The binder covered a mostly helical surface of bacterial deoxyribose-phosphate aldolase, where exposed hydrophobic side chains lie among charged and polar ones. All structures and binding effects here are model predictions, and experiments might show otherwise.

Target sequence: MVREQLGHEPGSGHDHSPSSCSTDEGDCGGCGPCSRKIIELGAARIGANGAELDPNLLRADLAQYIDHTLLKARVSREELKKLCSEAAQYCFASVCVNAANVAFCVRQLRGSGVPVCAVVGFPLGAMTPAAKAFETKEAVRAGACEIDMVLNIGAMKSRDYALVLEDIQQVVQAAKPALVKVILETAELTHEEKVIACSLSKVAQAAFVKTSTGFGSAGATEADVALMKAVVGDELEVKASGGVRTAADVDAMIQAGATRIGASASIAIVQGKKSAVKRGGRRAAGGY

Starting minibinder: MSTEKERLEKELRRFAKILGFDGNKLEIEALVSILKAMIKFGSVPEEYKEEILETIEELEKIS

Predicted complex (target, then binder):
Amino acid sequence: MVREQLGHEPGSGHDHSPSSCSTDEGDCGGCGPCSRKIIELGAARIGANGAELDPNLLRADLAQYIDHTLLKARVSREELKKLCSEAAQYCFASVCVNAANVAFCVRQLRGSGVPVCAVVGFPLGAMTPAAKAFETKEAVRAGACEIDMVLNIGAMKSRDYALVLEDIQQVVQAAKPALVKVILETAELTHEEKVIACSLSKVAQAAFVKTSTGFGSAGATEADVALMKAVVGDELEVKASGGVRTAADVDAMIQAGATRIGASASIAIVQGKKSAVKRGGRRAAGGY
Amino acid sequence: MSTEKERLEKELRRFAKILGFDGNKLEIEALVSILKAMIKFGSVPEEYKEEILETIEELEKIS
Repeated sequence: MVREQLGHEPGSGHDHSPSSCSTDEGDCGGCGPCSRKIIELGAARIGANGAELDPNLLRADLAQYIDHTLLKARVSREELKKLCSEAAQYCFASVCVNAANVAFCVRQLRGSGVPVCAVVGFPLGAMTPAAKAFETKEAVRAGACEIDMVLNIGAMKSRDYALVLEDIQQVVQAAKPALVKVILETAELTHEEKVIACSLSKVAQAAFVKTSTGFGSAGATEADVALMKAVVGDELEVKASGGVRTAADVDAMIQAGATRIGASASIAIVQGKKSAVKRGGRRAAGGY
Repeated sequence: MSTEKERLEKELRRFAKILGFDGNKLEIEALVSILKAMIKFGSVPEEYKEEILETIEELEKIS
């Protein structure tokens, strides 16, 4: 039984209430390891915020995998507030937003234990390493615990792997101690390019390789997740994103090796609902 | 001894140039990681795999 935590402690010292991304156990000097600790606390958090569970949450077990995502250019503060409220209510792994929205989401999520993930170099990956590193520093300063960077796809196509490596390294260094996920944009890469991009991400000491921006020609596939997991082994984790909309989609990606999912249909997923009506096939990865 | 090291360094520089690397230590690590992954998961023709694996093994000894 978990009782509501909105009760109170009398105004005595409260020395273990760190902000959104750290713990007094000394494991989080910034945002890196705290997302794993928040996942471990997710089950306790469901009852701790006092919200009644949605009686339709047939797949609440999936909430811990989901980065609740809103990346449209036209997003409003009201929509971001709703995103953050939903993430706290359903105990999602994070919210995933554009870097300019990090500070607002951090404030909205204060006390919830839900970390903020920011995208950088998004969605094209065509920025310079220094520009991505600067965006990363700004997002981390604003309170991001995780950074999703986009691979320089053009450098991959040019076989300029030194530039690809440099680009990832500068973001990883700028993000410390926040976790970095490298978005490959797998729909734009050949089999060999996926293998190379995963290898470079591993050498650069990223924490994840991630399939897709959600703005490309297609999203996550089981085959790509399995390949990425095979290449990175136990050294990195895999995030599947783009076109992941149902609990069955999430199950397939976890089975293939993903430990994080980027989604906007997150509530429908944890409710166990089937996808929106399909009209002639699976939707392209143009949105989440 | 010296000739074998020279051969390995020449082979490394050849692969490094093909992949756009200048051959500093981290880029050698990246080259080795790429070659290992391409052997295991990529499209390397079988007749070349053993030679490449031997080259990788020697590069790891000197790096």

Residues numbered up to 63 are the binder's, and higher numbers are the target's. At the start, Leu19 and Phe21 rested on the target's Tyr161, Leu26 on Leu165, Ile34 on Ile196 and Leu200, and Phe41 on Val195, Ala230 and Val231. Each step was compared with the parent sequence, the best design up to that point.

With glycine in place of Ala30, in the second helix, the predicted binding outlook was strongly positive. Both residues only grazed Leu165, Leu200 and Val203, but elsewhere the backbones of Leu19 and Gly20 gained hydrogen bonds to Arg159, and Leu26 took over from Leu19 against Tyr161. Phe21 came off Ala162, and Met38 off Glu192. Removing the methyl group may have let the binder settle differently. This became the parent sequence.

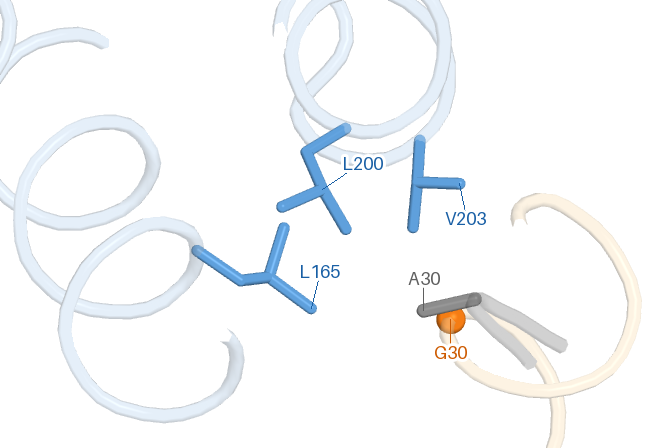
Glycine in place of Ala30 near Leu165, Leu200 and Val203, with the old side chain gray, the new one orange and target residues blue. Each close-up shows one of several predicted models, with close polar atoms joined by dashes; the discussion ignores those that don't recur across predictions.

Asparagine in place of Gly20 seemed to leave predicted affinity about intact. This loop position gave up its backbone hydrogen bond to Arg159, and Leu26 left Leu165, so that bond was apparently dispensable. Glycine stayed.

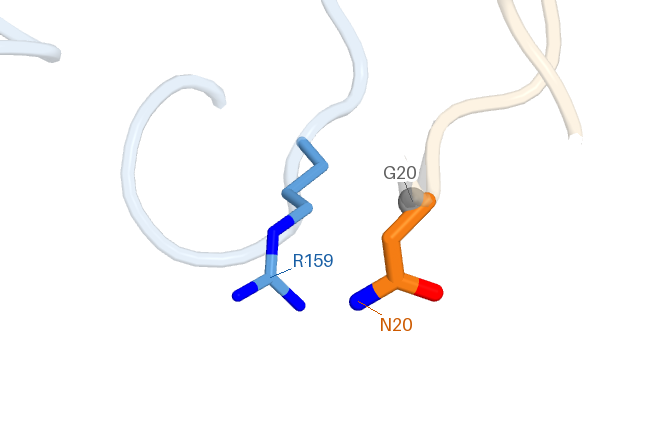
Asparagine in place of Gly20, with the target's Arg159.

The modelled effect of isoleucine in place of Phe41 was severely detrimental. At the end of the second helix, phenylalanine had lain against Val195, Ala230 and Val231, its backbone hydrogen-bonded to His191. The variant could not be placed reliably, so its contacts are unknown. A shorter, branched side chain probably could not cover the patch as the ring did, and phenylalanine stayed.

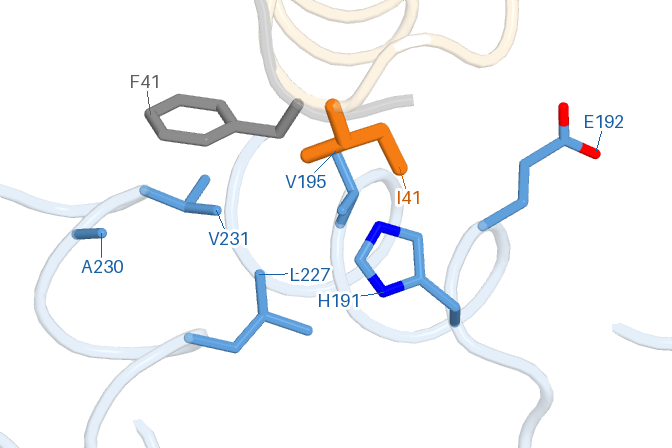
Isoleucine in place of Phe41, laid onto the parent's pose beside His191, Glu192, Val195, Leu227, Ala230 and Val231.

For leucine in place of Lys25, the computed outlook was negative. Leucine packed against Ala162, which lysine had only brushed, but the neighboring loop residues Leu26 and Glu27 both left Leu165, and Glu27 lost its hydrogen bond to Gln169. The new contact seems not to have repaid those losses, and the edit was dropped.

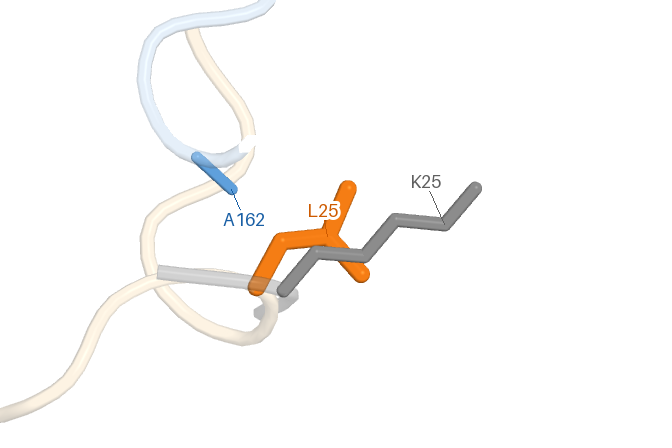
Leucine in place of Lys25, with the target's Ala162.

Leucine in place of Phe21 appeared to leave modelled affinity much as it was. The loop's ring had packed on Tyr161, whereas leucine just skimmed Tyr161 and Ile196, and Leu19 lost its bond to Arg159. New contacts from Met38 and Ser43 to Glu192 may have compensated. The parent sequence stood.

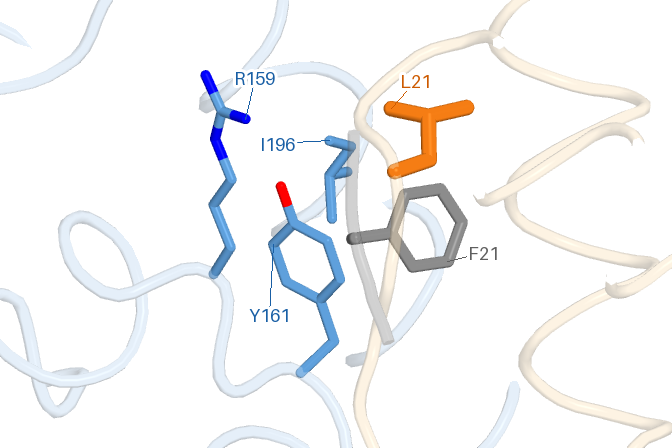
Leucine in place of Phe21, near Arg159, Tyr161 and Ile196.

The effect of lysine in place of Glu29 on predicted binding was favorable. Local contacts do not explain it, since lysine, on the second helix, touched Val203 more lightly than glutamate had. The charge reversal may have mattered, as may a hydrogen bond gained between Ser43 and Glu192. Lys29 was carried forward.

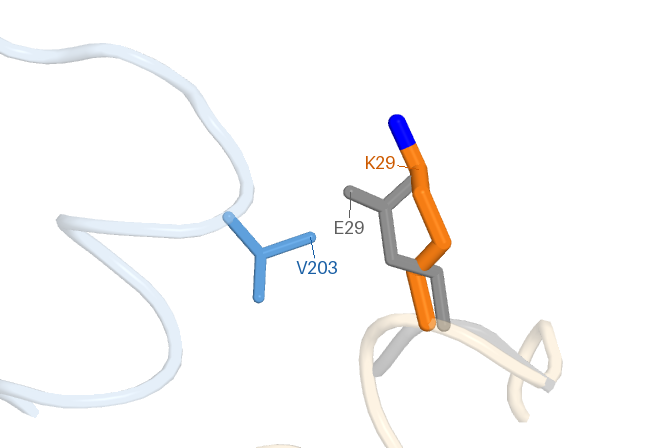
Lysine in place of Glu29, with the target's Val203.

Alanine in place of Ser43, in the loop after the second helix, gave a strongly negative predicted outlook. It still touched Glu192 but had no hydroxyl to hydrogen-bond with it. Farther away, Leu26 and Glu27 left Leu165, and the bond to Gln169 disappeared. A methyl group presumably offered too little packing to replace the polar contact, and serine stayed.

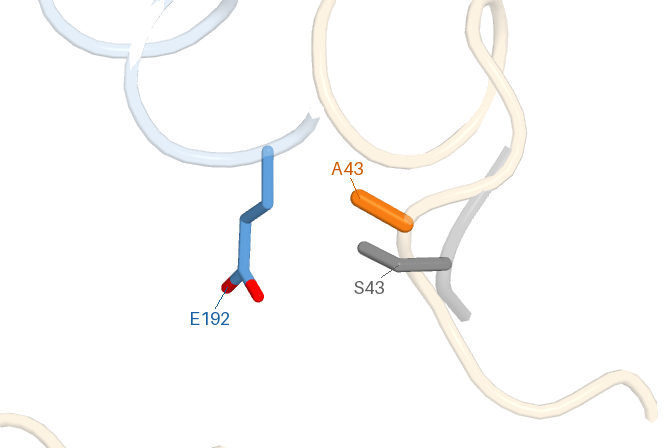
Alanine in place of Ser43, with the target's Glu192.

Phenylalanine in place of Ser43 seemed to enhance predicted affinity. It too gave up the hydrogen bond to Glu192, but its ring spread over His191, Glu192 and Val195, while Phe41 traded its backbone bond to His191 for packing on Leu227. Taken with alanine, this suggests that the hydroxyl was expendable if enough buried surface replaced it. Phe43 joined the parent sequence.

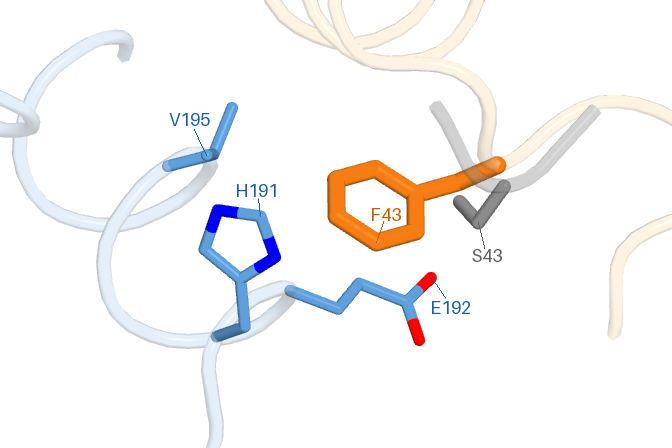
Phenylalanine in place of Ser43, with His191, Glu192 and Val195.

The computed effect of glutamine in place of Glu27 was severely detrimental. Glutamate had packed on Leu165 and hydrogen-bonded to Gln169; glutamine only grazed Ala162 and Leu165. Leu26 moved from Tyr161 to Gln169, and the backbone bonds to Arg159 were lost. Since glutamine can also hydrogen-bond, the trouble may have been a shifted loop. The edit was set aside.

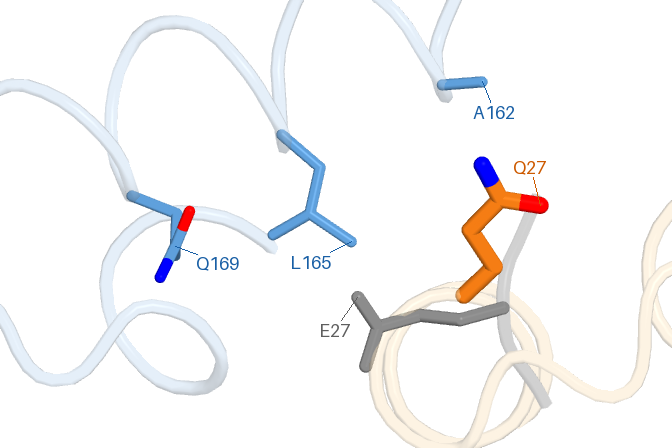
Glutamine in place of Glu27, near Ala162, Leu165 and Gln169.

With lysine in place of Glu47, the predicted outlook was neutral. Neither residue made lasting contact with the target from the third helix, which probably explains why reversing the charge mattered so little. Glutamate stayed.

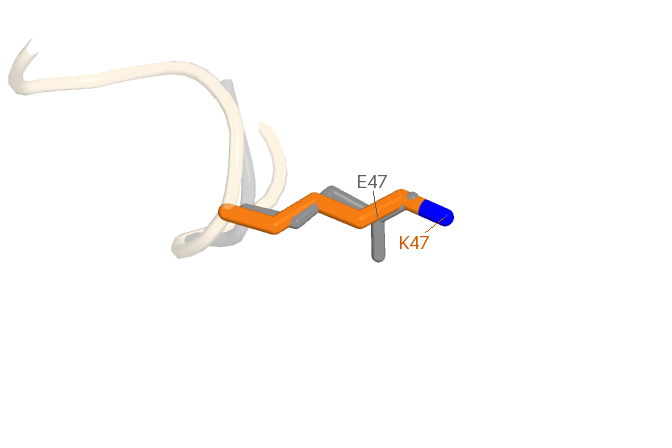
Lysine in place of Glu47, with no target residue close enough to draw.

Valine in place of Ile62 seemed to leave computed affinity intact. This position, at the end of the third helix, was off the interface with either side chain, and the parent sequence was unchanged.

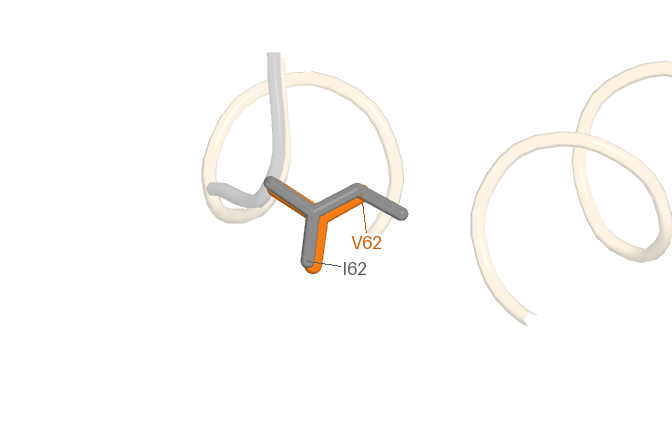
Valine in place of Ile62, with no target residue nearby.

The effect of arginine in place of Lys10 on modelled binding was neutral. The edit preserved a positive charge on the first helix, where neither residue engaged the target, and it was not kept.

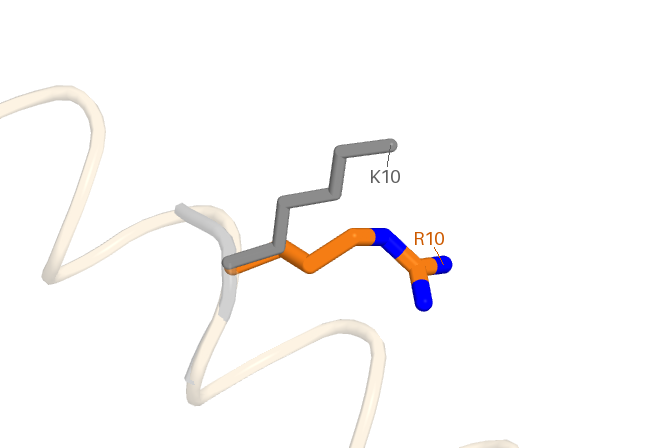
Arginine in place of Lys10, with no target residue within drawing range.

For aspartate in place of Lys40, the computed outlook was neutral. Lysine had brushed Ala230 from the second helix, and aspartate made no persistent contact. That glancing touch apparently contributed little, and lysine stayed.

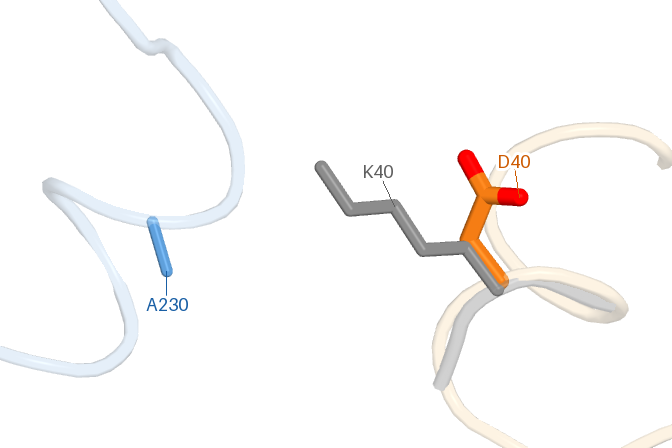
Aspartate in place of Lys40, with the target's Ala230.

Aspartate in place of Ser33 appeared to diminish predicted affinity. Serine, on the second helix, had hydrogen-bonded to both the side chain and backbone of Ser199. Aspartate still bonded to Ser199, though no longer to its backbone, and added a salt bridge to Lys202 and packing on Val203. Stripping water from a carboxylate in such close quarters may have cost more than these returned. Serine stayed.

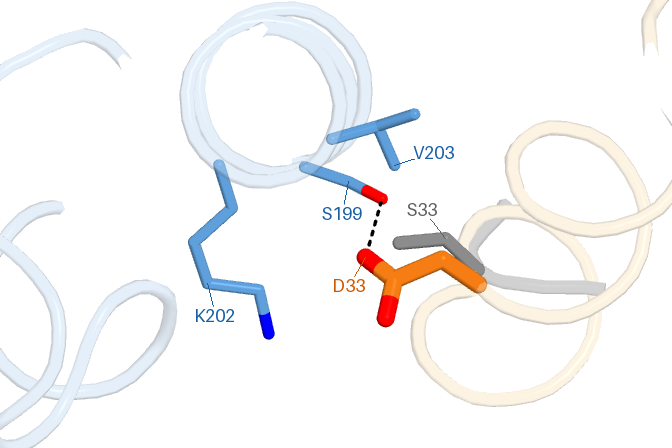
Aspartate in place of Ser33, with Ser199, Lys202 and Val203.

The predicted effect of glutamate in place of Ala37, a helical turn along, was neutral. Where alanine had skimmed Val195 and Ser199, glutamate packed on Ser199 and Val231 and formed a salt bridge with Lys202. Ile34 gained a backbone bond to Ser199, while Ser33 lost its bond to that residue's backbone. Gains and costs seemingly cancelled, and the edit was not kept.

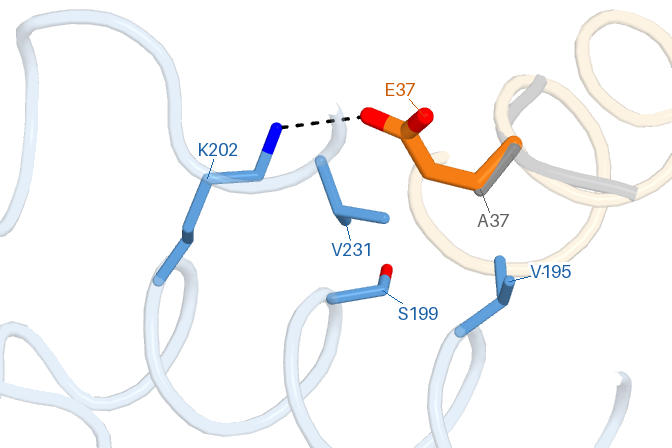
Glutamate in place of Ala37, with Val195, Ser199, Lys202 and Val231.

With alanine in place of Gly23 and glutamine in place of Glu27 together, the predicted outlook was positive. Position 23 had no stable target contact before or after, but this time Gln27 retained the packing on Leu165 and the hydrogen bond to Gln169. Phe21 gained packing on Arg159 and Met38 on Ile196, while Leu19 lost its bond to Arg159. Glutamine alone had fared far worse on the same parent sequence, so alanine may have steadied the loop by restricting its backbone. Alanine was never tried alone, and both edits were kept.

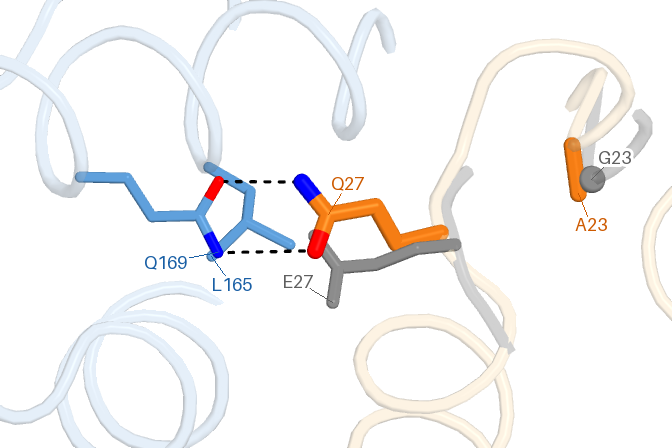
Glutamine in place of Glu27 and alanine in place of Gly23, with Leu165 and Gln169.

That design, carrying Ala23, Gln27, Lys29, Gly30 and Phe43, was the best overall. Its interface was confidently modelled, and it was predicted to bind far better than the start.

Final sequence: MSTEKERLEKELRRFAKILGFDANKLQIKGLVSILKAMIKFGFVPEEYKEEILETIEELEKIS

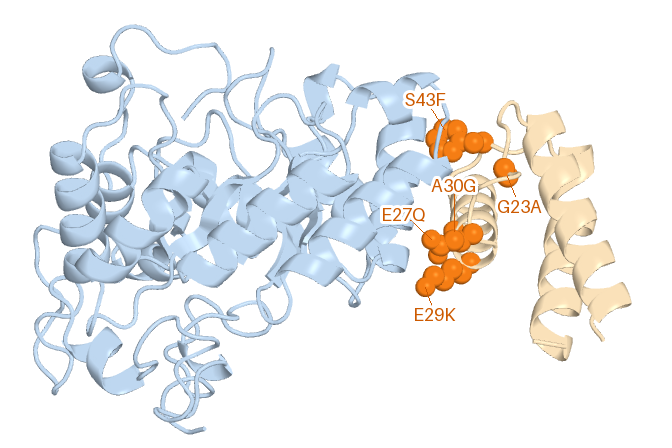
The final complex, with the target pale blue, the binder pale orange and side chains that differ from the start as orange spheres.

For this target, the predictions favor aromatic rings at binder positions 41 and 43, covering the patch from His191 and Val195 to Leu227, Ala230 and Val231. Hydrophobic side chains at 21, 26, 34 and 38 carried the packing across Tyr161, Leu165, Ile196 and Leu200, with either phenylalanine or leucine serving at 21. The predictions also favor glycine at 30, lysine at 29, serine at 33 against Ser199, and a residue at 27 that holds its hydrogen bond to Gln169: glutamate, or glutamine accompanied by Ala23.

They argue against isoleucine at 41, alanine at 43, aspartate at 33, leucine at 25 and glutamine at 27 on its own. Salt bridges to Lys202 brought no predicted gain, and the edits at 10, 40, 47 and 62, at or beyond the edge of the interface, made little difference.